User: What chemical problem does this site on the MoaD/ThiS family protein from a Thorarchaeota archaeon pose for a nanobody?

Reply: The site mixes hydrophobic side chains on helices and strands with loops bearing charged and polar groups. A binder has to cover the greasy surface without stranding those groups away from water. All structures and outcomes here are predictions, with no measured affinities behind them.

User: Here are the sequences, numbered sequentially along each chain, without an antibody numbering scheme.

Target: MSWVSCLTQDLRTIRATLVEVTSTKTVADLLHELNLSTDHVVLVDGQRLELDALVNENDRVVVLPLITGG

Starting nanobody: QVQLQESGGGLVQAGGSLRLSCAASGHTNNIYAMGWFRQAPGKEREFVGAINFVFDTISYADSVKDRFTISRDNAKNTVYLEMNNLKPEDTAVYYCAADRWTIIDGYLVIDKEYWGQGTQVTVSS

Structure prediction before any mutation:
Amino acid sequence: MSWVSCLTQDLRTIRATLVEVTSTKTVADLLHELNLSTDHVVLVDGQRLELDALVNENDRVVVLPLITGG
Amino acid sequence: QVQLQESGGGLVQAGGSLRLSCAASGHTNNIYAMGWFRQAPGKEREFVGAINFVFDTISYADSVKDRFTISRDNAKNTVYLEMNNLKPEDTAVYYCAADRWTIIDGYLVIDKEYWGQGTQVTVSS
Repeated sequence: MSWVSCLTQDLRTIRATLVEVTSTKTVADLLHELNLSTDHVVLVDGQRLELDALVNENDRVVVLPLITGG
Repeated sequence: QVQLQESGGGLVQAGGSLRLSCAASGHTNNIYAMGWFRQAPGKEREFVGAINFVFDTISYADSVKDRFTISRDNAKNTVYLEMNNLKPEDTAVYYCAADRWTIIDGYLVIDKEYWGQGTQVTVSS
């Protein structure tokens, strides 16, 4: 049994979306283009980026909702 | 494969402090979380604390939350456990652990779990 349950509620309810980036932009701008709020986590090559960080063409980008439980 | 290397253990008097390090190497992409467990002689291994790299959260066991601090160095895939006000009850082998994630059918899933070899912490009275 994974110990991950000590850190988060339930990964099975969290949809993760692979995103293609066509030009360099900030994480915030990417989310805006996707019609998503800043209540999302953006991962590039497996690493979380802040809203003001840049994503580039050909980056492997994953977007998932931020867990805001209760 | 991911390799985890703990360091910083040793002998310290009660009330003292130690800082443990855990460096991750190898295929360290997609680390979901890294954390610390400990096992005292004759006892089961118990959770100490961990940091979630995806949601940027930190959790601690109740027995240590006012005395231990977890932090990370993003550039090095290294996690630290700063232990203050140490007590003889904190004596144990401390293990670093890491989980990796992948995407299956649009959901984030933990696919691999890794453990270090452990580092001894001994707190004398």

Each variant mutates the reference, the best binder so far, and is compared with it. What happens with p.Val54Phe and p.Tyr107Arg?

Reply: The pair is computed to be strongly unfavorable. In the reference, binder Val54 in CDR2 makes a backbone hydrogen bond to target Arg48, while Tyr107 in CDR3 lies against target Arg12, Ile14 and Arg15. The variant has no reliable docked structure. Placing arginine among arginines could cause repulsion, but the added bulk at 54 may also matter.

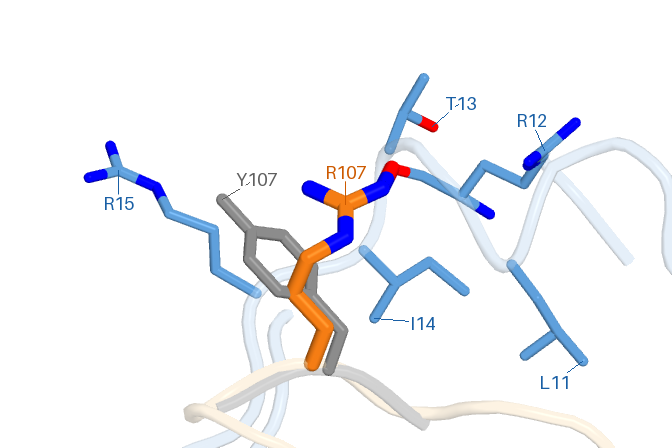
Binder p.Tyr107Arg near target Arg12, Ile14 and Arg15, with the old side chain gray, the new one orange and target residues blue. In every panel, a dashed line is a polar contact in that particular model; only those that persist from model to model count as bonds in the text.

User: What about p.Asn30Phe with p.Gly106Glu?

Reply: This variant is computed to be favorable and becomes the reference. In CDR1, Asn30 only grazes target Asp45 and Gly46, whereas Phe30 rests against them. In CDR3, Glu106 keeps glycine's backbone hydrogen bond with target Ala16 and adds a salt bridge to target Arg15. Binder Asn29 also gains hydrogen bonds to target Asp45 and Gln47. Better surface coverage and charge pairing could both contribute.

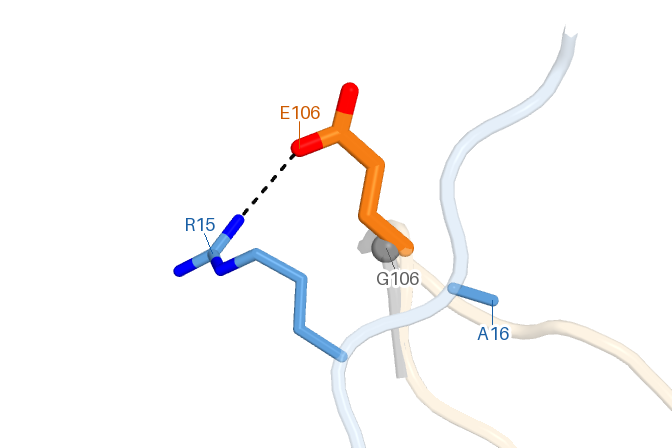
Binder p.Gly106Glu beside target Arg15 and Ala16.

User: And p.Asn29His with p.Tyr107Trp?

Reply: Together they are computed to be unfavorable. Like asparagine, binder His29 hydrogen-bonds to target Asp45 and Gln47, but it loses the bond to the Asp45 backbone. Binder Trp107 covers the same target stretch as tyrosine, Arg12 through Arg15, without the hydrogen bond to Arg15 seen in this reference. Those losses may matter, though their effects cannot be separated.

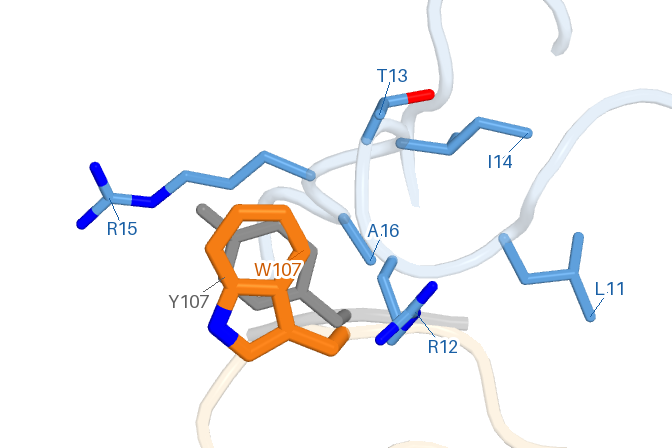
Binder p.Tyr107Trp along the target stretch from Leu11 to Ala16.

User: How does p.Tyr32Leu fare alone?

Reply: On this reference, it is computed to be unfavorable. Either side chain at this CDR1 position touches target Leu11, so the local contact explains little. Elsewhere, binder Ala33 gains contact with target Leu7 and binder Asp56 forms a salt bridge with target Arg48, but binder Phe55 loses target Val41 and its backbone bond to Arg48. The cost may come from that rearrangement.

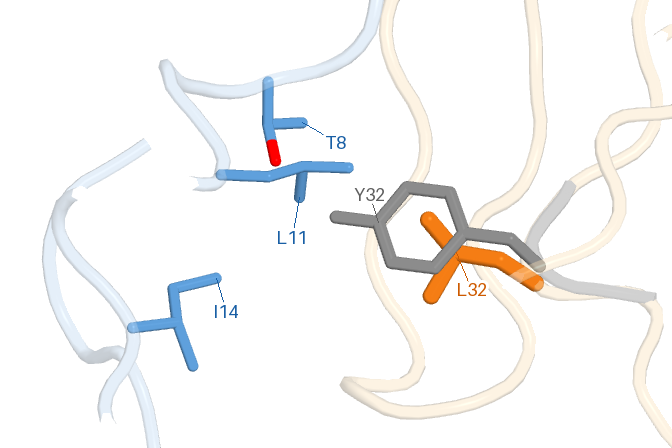
Binder p.Tyr32Leu near target Thr8, Leu11 and Ile14.

User: What do p.Val54Asp and p.Ser59Arg do in CDR2?

Reply: They are computed to be strongly unfavorable, leaving the binder's placement uncertain. In the reference, binder Val54 has its backbone bond to target Arg48, and Ser59 has no consistent target contact. Aspartate may be costly to shield from water beside the target's hydrophobic strands, although Arg59 cannot be ruled out.

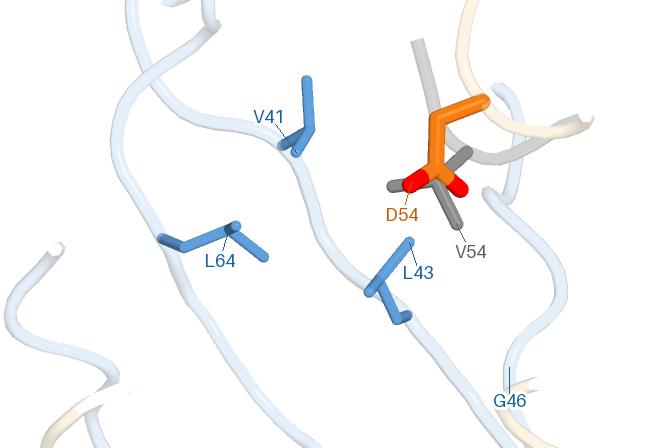
Binder p.Val54Asp near target Val41, Leu43, Gly46 and Leu64.

User: Suppose the mutations are p.Val54Tyr and p.Ile110Tyr?

Reply: The combination is computed to be strongly unfavorable. The reference has binder Val54 bonded to target Arg48 and Ile110, in CDR3, against target Leu11; the variant yields no dependable complex. Both mutations replace compact branched side chains with large rings, so crowding at either position is plausible.

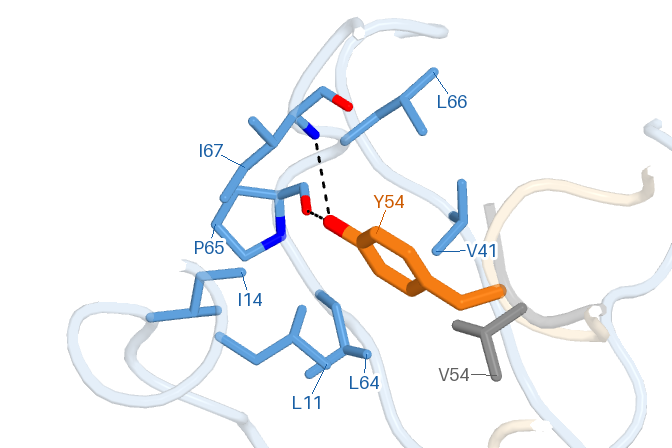
Binder p.Val54Tyr with target residues including Val41, Leu64 and Ile67.

User: What follows from p.Asn29Leu with p.Tyr32Phe?

Reply: This CDR1 pair is computed to be unfavorable. Binder Leu29 touches target Gln47 but gives up asparagine's hydrogen bonds to that residue and target Asp45. Binder Phe32 retains target Leu11 and adds Val4. The extra hydrophobic contact may not repay the lost polar ones.

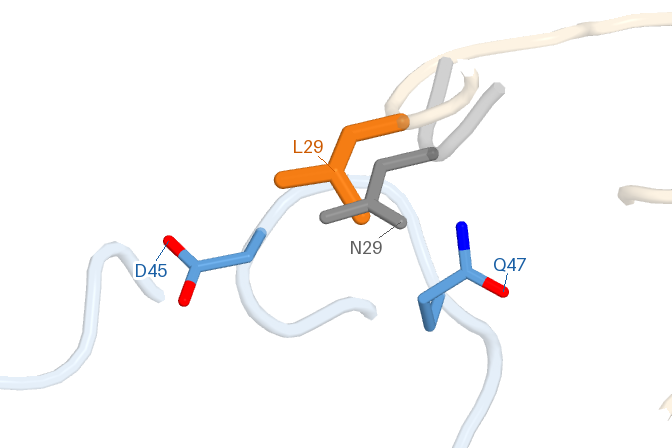
Binder p.Asn29Leu beside target Asp45 and Gln47.

User: And p.Phe55Ile with p.Glu113Asp?

Reply: These are computed to be strongly unfavorable. In the reference, binder Phe55 in CDR2 nestles among target Ile14, Val41, Leu64 and Ile67, and Glu113 in CDR3 hydrogen-bonds to target Ser2. No trustworthy binding arrangement emerges for the variant. Each replacement preserves the general chemistry but shortens the reach, which could undermine either contact.

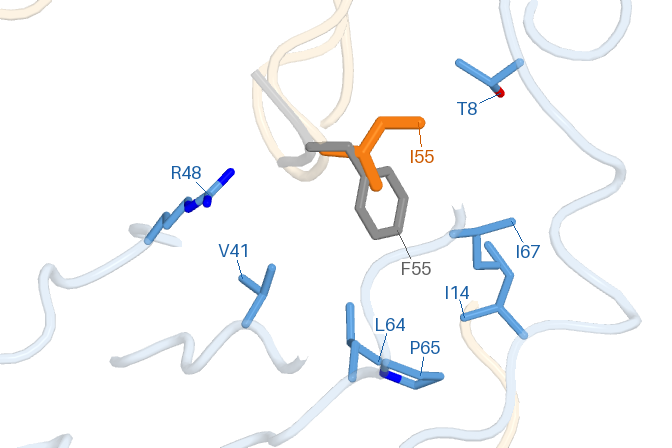
Binder p.Phe55Ile near target Ile14, Val41, Leu64 and Ile67.

User: How do p.Asp99Tyr and p.Ile103Leu compare?

Reply: This CDR3 pair is computed to be favorable and is carried forward. Binder Asp99 has no stable target contact in the reference, whereas Tyr99 lies against target Trp3 and Val4. Binder Ile103 only brushes target Ala16 and Val62, while Leu103 reaches Leu18. Both appear to put underused positions onto hydrophobic surface, so neither gets sole credit.

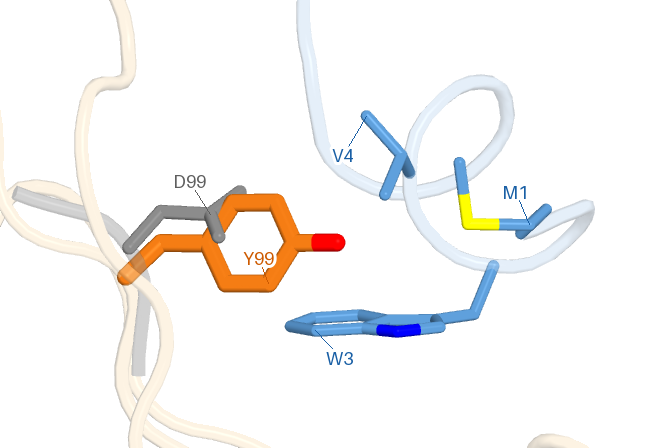
Binder p.Asp99Tyr beside target Met1, Trp3 and Val4.

User: What about p.Phe55Glu with p.Leu108Phe?

Reply: The result is computed to be strongly unfavorable. Binder Glu55 keeps the backbone bond to target Arg48 but trades target Val41, Leu64 and Ile67 for Leu66. In CDR3, Phe108 retains leucine's contacts with target Leu11 and Leu64 and adds a backbone bond with target Ile14. Binder Tyr107 also loses target Arg12. A carboxylate in place of the ring, vacating the hydrophobic cluster, is the likelier problem.

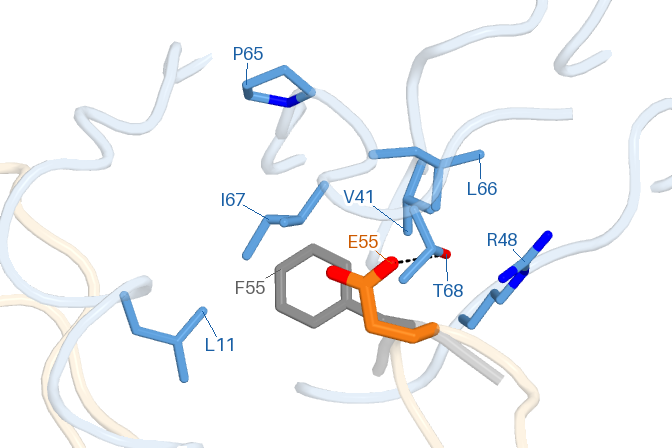
Binder p.Phe55Glu near target Val41, Arg48, Leu66 and Ile67.

User: And p.Phe30Ile with p.Ile110Phe?

Reply: That exchange is computed to be strongly unfavorable. The reference sets binder Phe30 against target Asp45 and Gly46, and Ile110 against target Thr8 and Leu11. The variant cannot be placed reliably. All these binder side chains are hydrophobic, so shape may matter: a flat face disappears at 30 and bulk appears at 110.

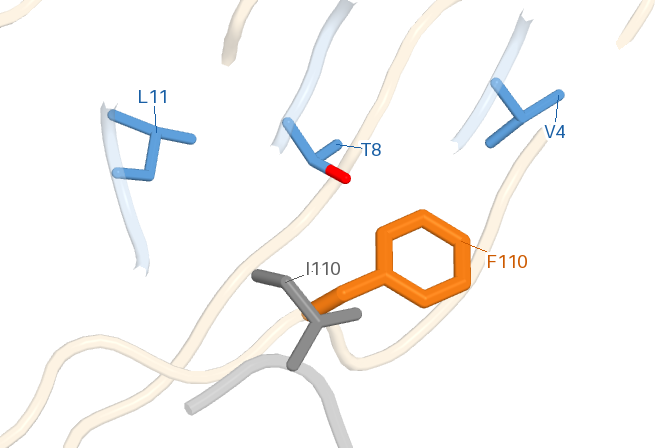
Binder p.Ile110Phe near target Val4, Thr8 and Leu11.

User: What if p.Phe55Ile comes with p.Tyr107His?

Reply: This pairing is computed to be strongly unfavorable. Binder Ile55 touches only target Leu66, losing Val41, Leu64, Ile67 and the bond to Arg48. Binder His107 keeps target Arg15 but loses Arg12 and Ile14. Both smaller side chains cover less of the target, which probably accounts for the decline.

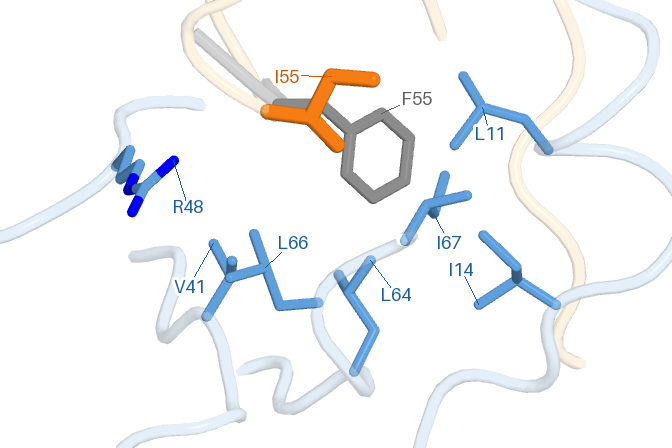
Binder p.Phe55Ile near target Val41, Leu64, Leu66 and Ile67.

User: What does p.Tyr32Leu do on the current reference?

Reply: Here it is computed to be favorable, giving a new reference. Binder Tyr32 touches target Thr8 and Leu11, while Leu32 meets Leu7 and Leu11. Binder Ile110 also gains target Leu7, although binder Phe37 loses target Trp3 and binder Leu108 loses target Leu11. The same mutation is unfavorable without binder Tyr99 and Leu103, which suggests that they change how leucine fits against the helix.

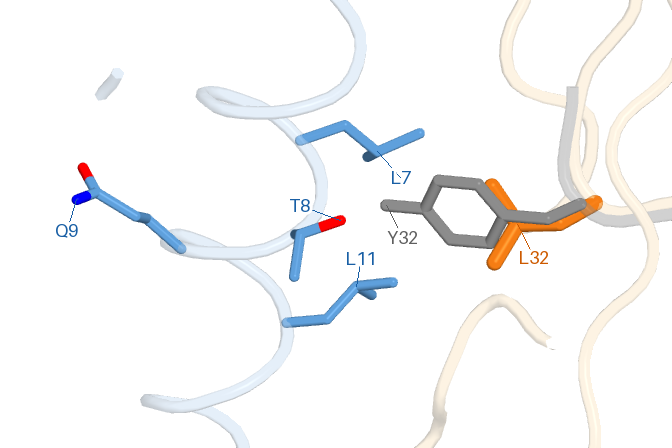
Binder p.Tyr32Leu beside target Leu7, Thr8, Gln9 and Leu11.

User: And p.Tyr107Phe alone?

Reply: It is computed to be about neutral, so tyrosine stays. Both binder rings contact target Arg12, Ile14 and Arg15, suggesting that the hydroxyl adds little in this reference.

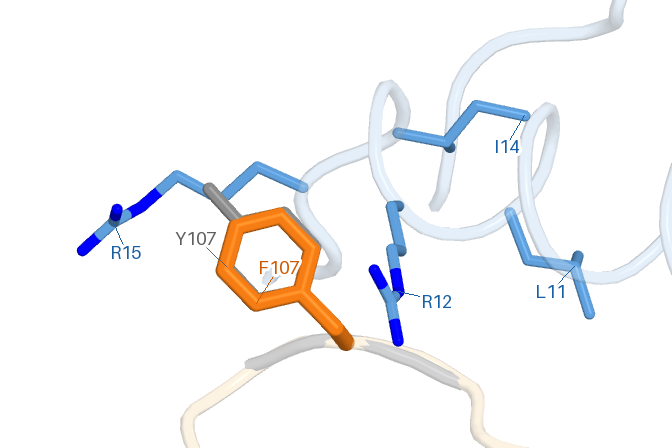
Binder p.Tyr107Phe near target Leu11, Arg12, Ile14 and Arg15.

User: How about p.Asn29Ser with p.Phe30Met?

Reply: The two are computed to be strongly unfavorable. In the reference, binder Asn29 touches target Gln47 and Phe30 covers target Asp45 and Gly46; the variant's position is unresolved. A shorter serine and a flexible methionine may support that loop contact less well.

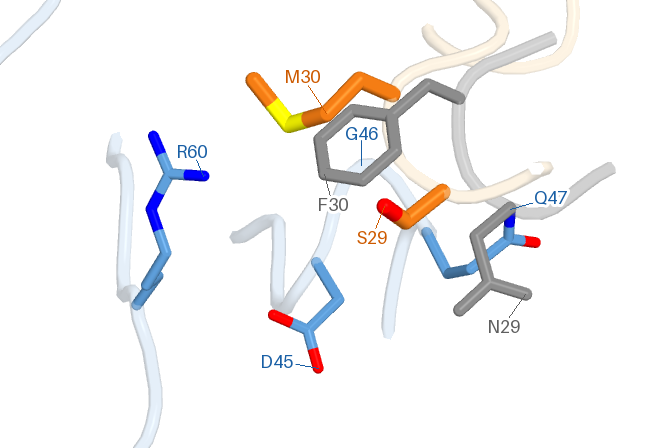
Binder p.Phe30Met and p.Asn29Ser near target Asp45, Gly46, Gln47 and Arg60.

User: What happens with p.Phe30Asn and p.Leu32Tyr?

Reply: Restoring these starting residues is computed to be strongly unfavorable. Binder Asn30 hardly reaches the target Asp45 and Gly46 that phenylalanine covers. Binder Tyr32 keeps target Leu7 and Leu11 and adds a hydrogen bond to the Leu7 backbone, while binder Ile110 loses Leu7. The drop exceeds the gain from p.Tyr32Leu alone, suggesting that losing Phe30 also matters.

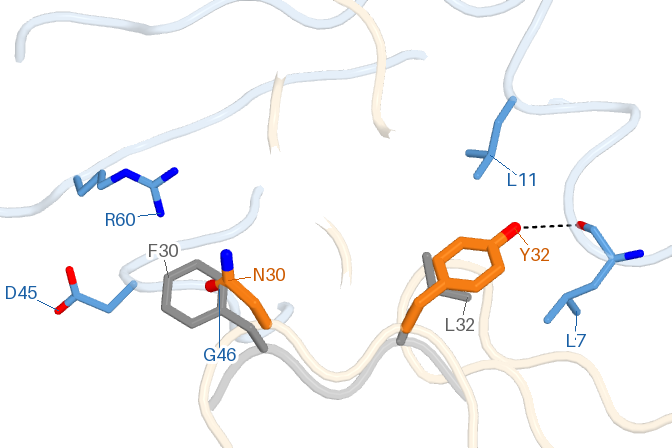
Binder p.Leu32Tyr and p.Phe30Asn near target Leu7, Leu11, Asp45 and Gly46.

User: Which design comes out best overall?

Reply: The one carrying p.Asn30Phe, p.Tyr32Leu, p.Asp99Tyr, p.Ile103Leu and p.Gly106Glu. It is computed to be far more favorable than the start, with a confidently modelled interface.

Its sequence is: QVQLQESGGGLVQAGGSLRLSCAASGHTNFILAMGWFRQAPGKEREFVGAINFVFDTISYADSVKDRFTISRDNAKNTVYLEMNNLKPEDTAVYYCAAYRWTLIDEYLVIDKEYWGQGTQVTVSS

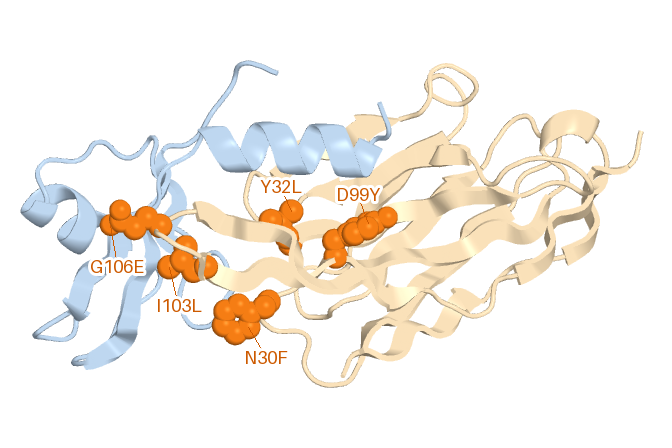
The whole final complex, with the target pale blue, the binder pale orange and side chains that differ from the start as orange spheres.

User: What does this target want from a binder?

Reply: The predictions favor well-fitted hydrophobic contacts, with rings at particular positions. Binder Phe55 occupies the cluster of target Ile14, Val41, Leu64, Leu66 and Ile67. Binder Phe30 covers target Asp45 and Gly46, Tyr99 meets target Trp3 and Val4, and either tyrosine or phenylalanine at 107 lies along target Arg12, Ile14 and Arg15.

Elsewhere they favor aliphatic side chains: binder Val54 by target Leu43, Leu103 by target Leu18, and Ile110 and Leu32 by target Leu7 and Leu11, with Leu32 preferred only once Tyr99 and Leu103 are present. Binder Glu106 supplies a complementary charge for target Arg15, and asparagine remains the choice at binder position 29.

They argue against replacing the binder's rings at 30 or 55, putting rings at 54 or 110, adding acids at 54 or 55, or placing arginine at 107. Those warnings all come from paired mutations, so each is an inference about the individual position.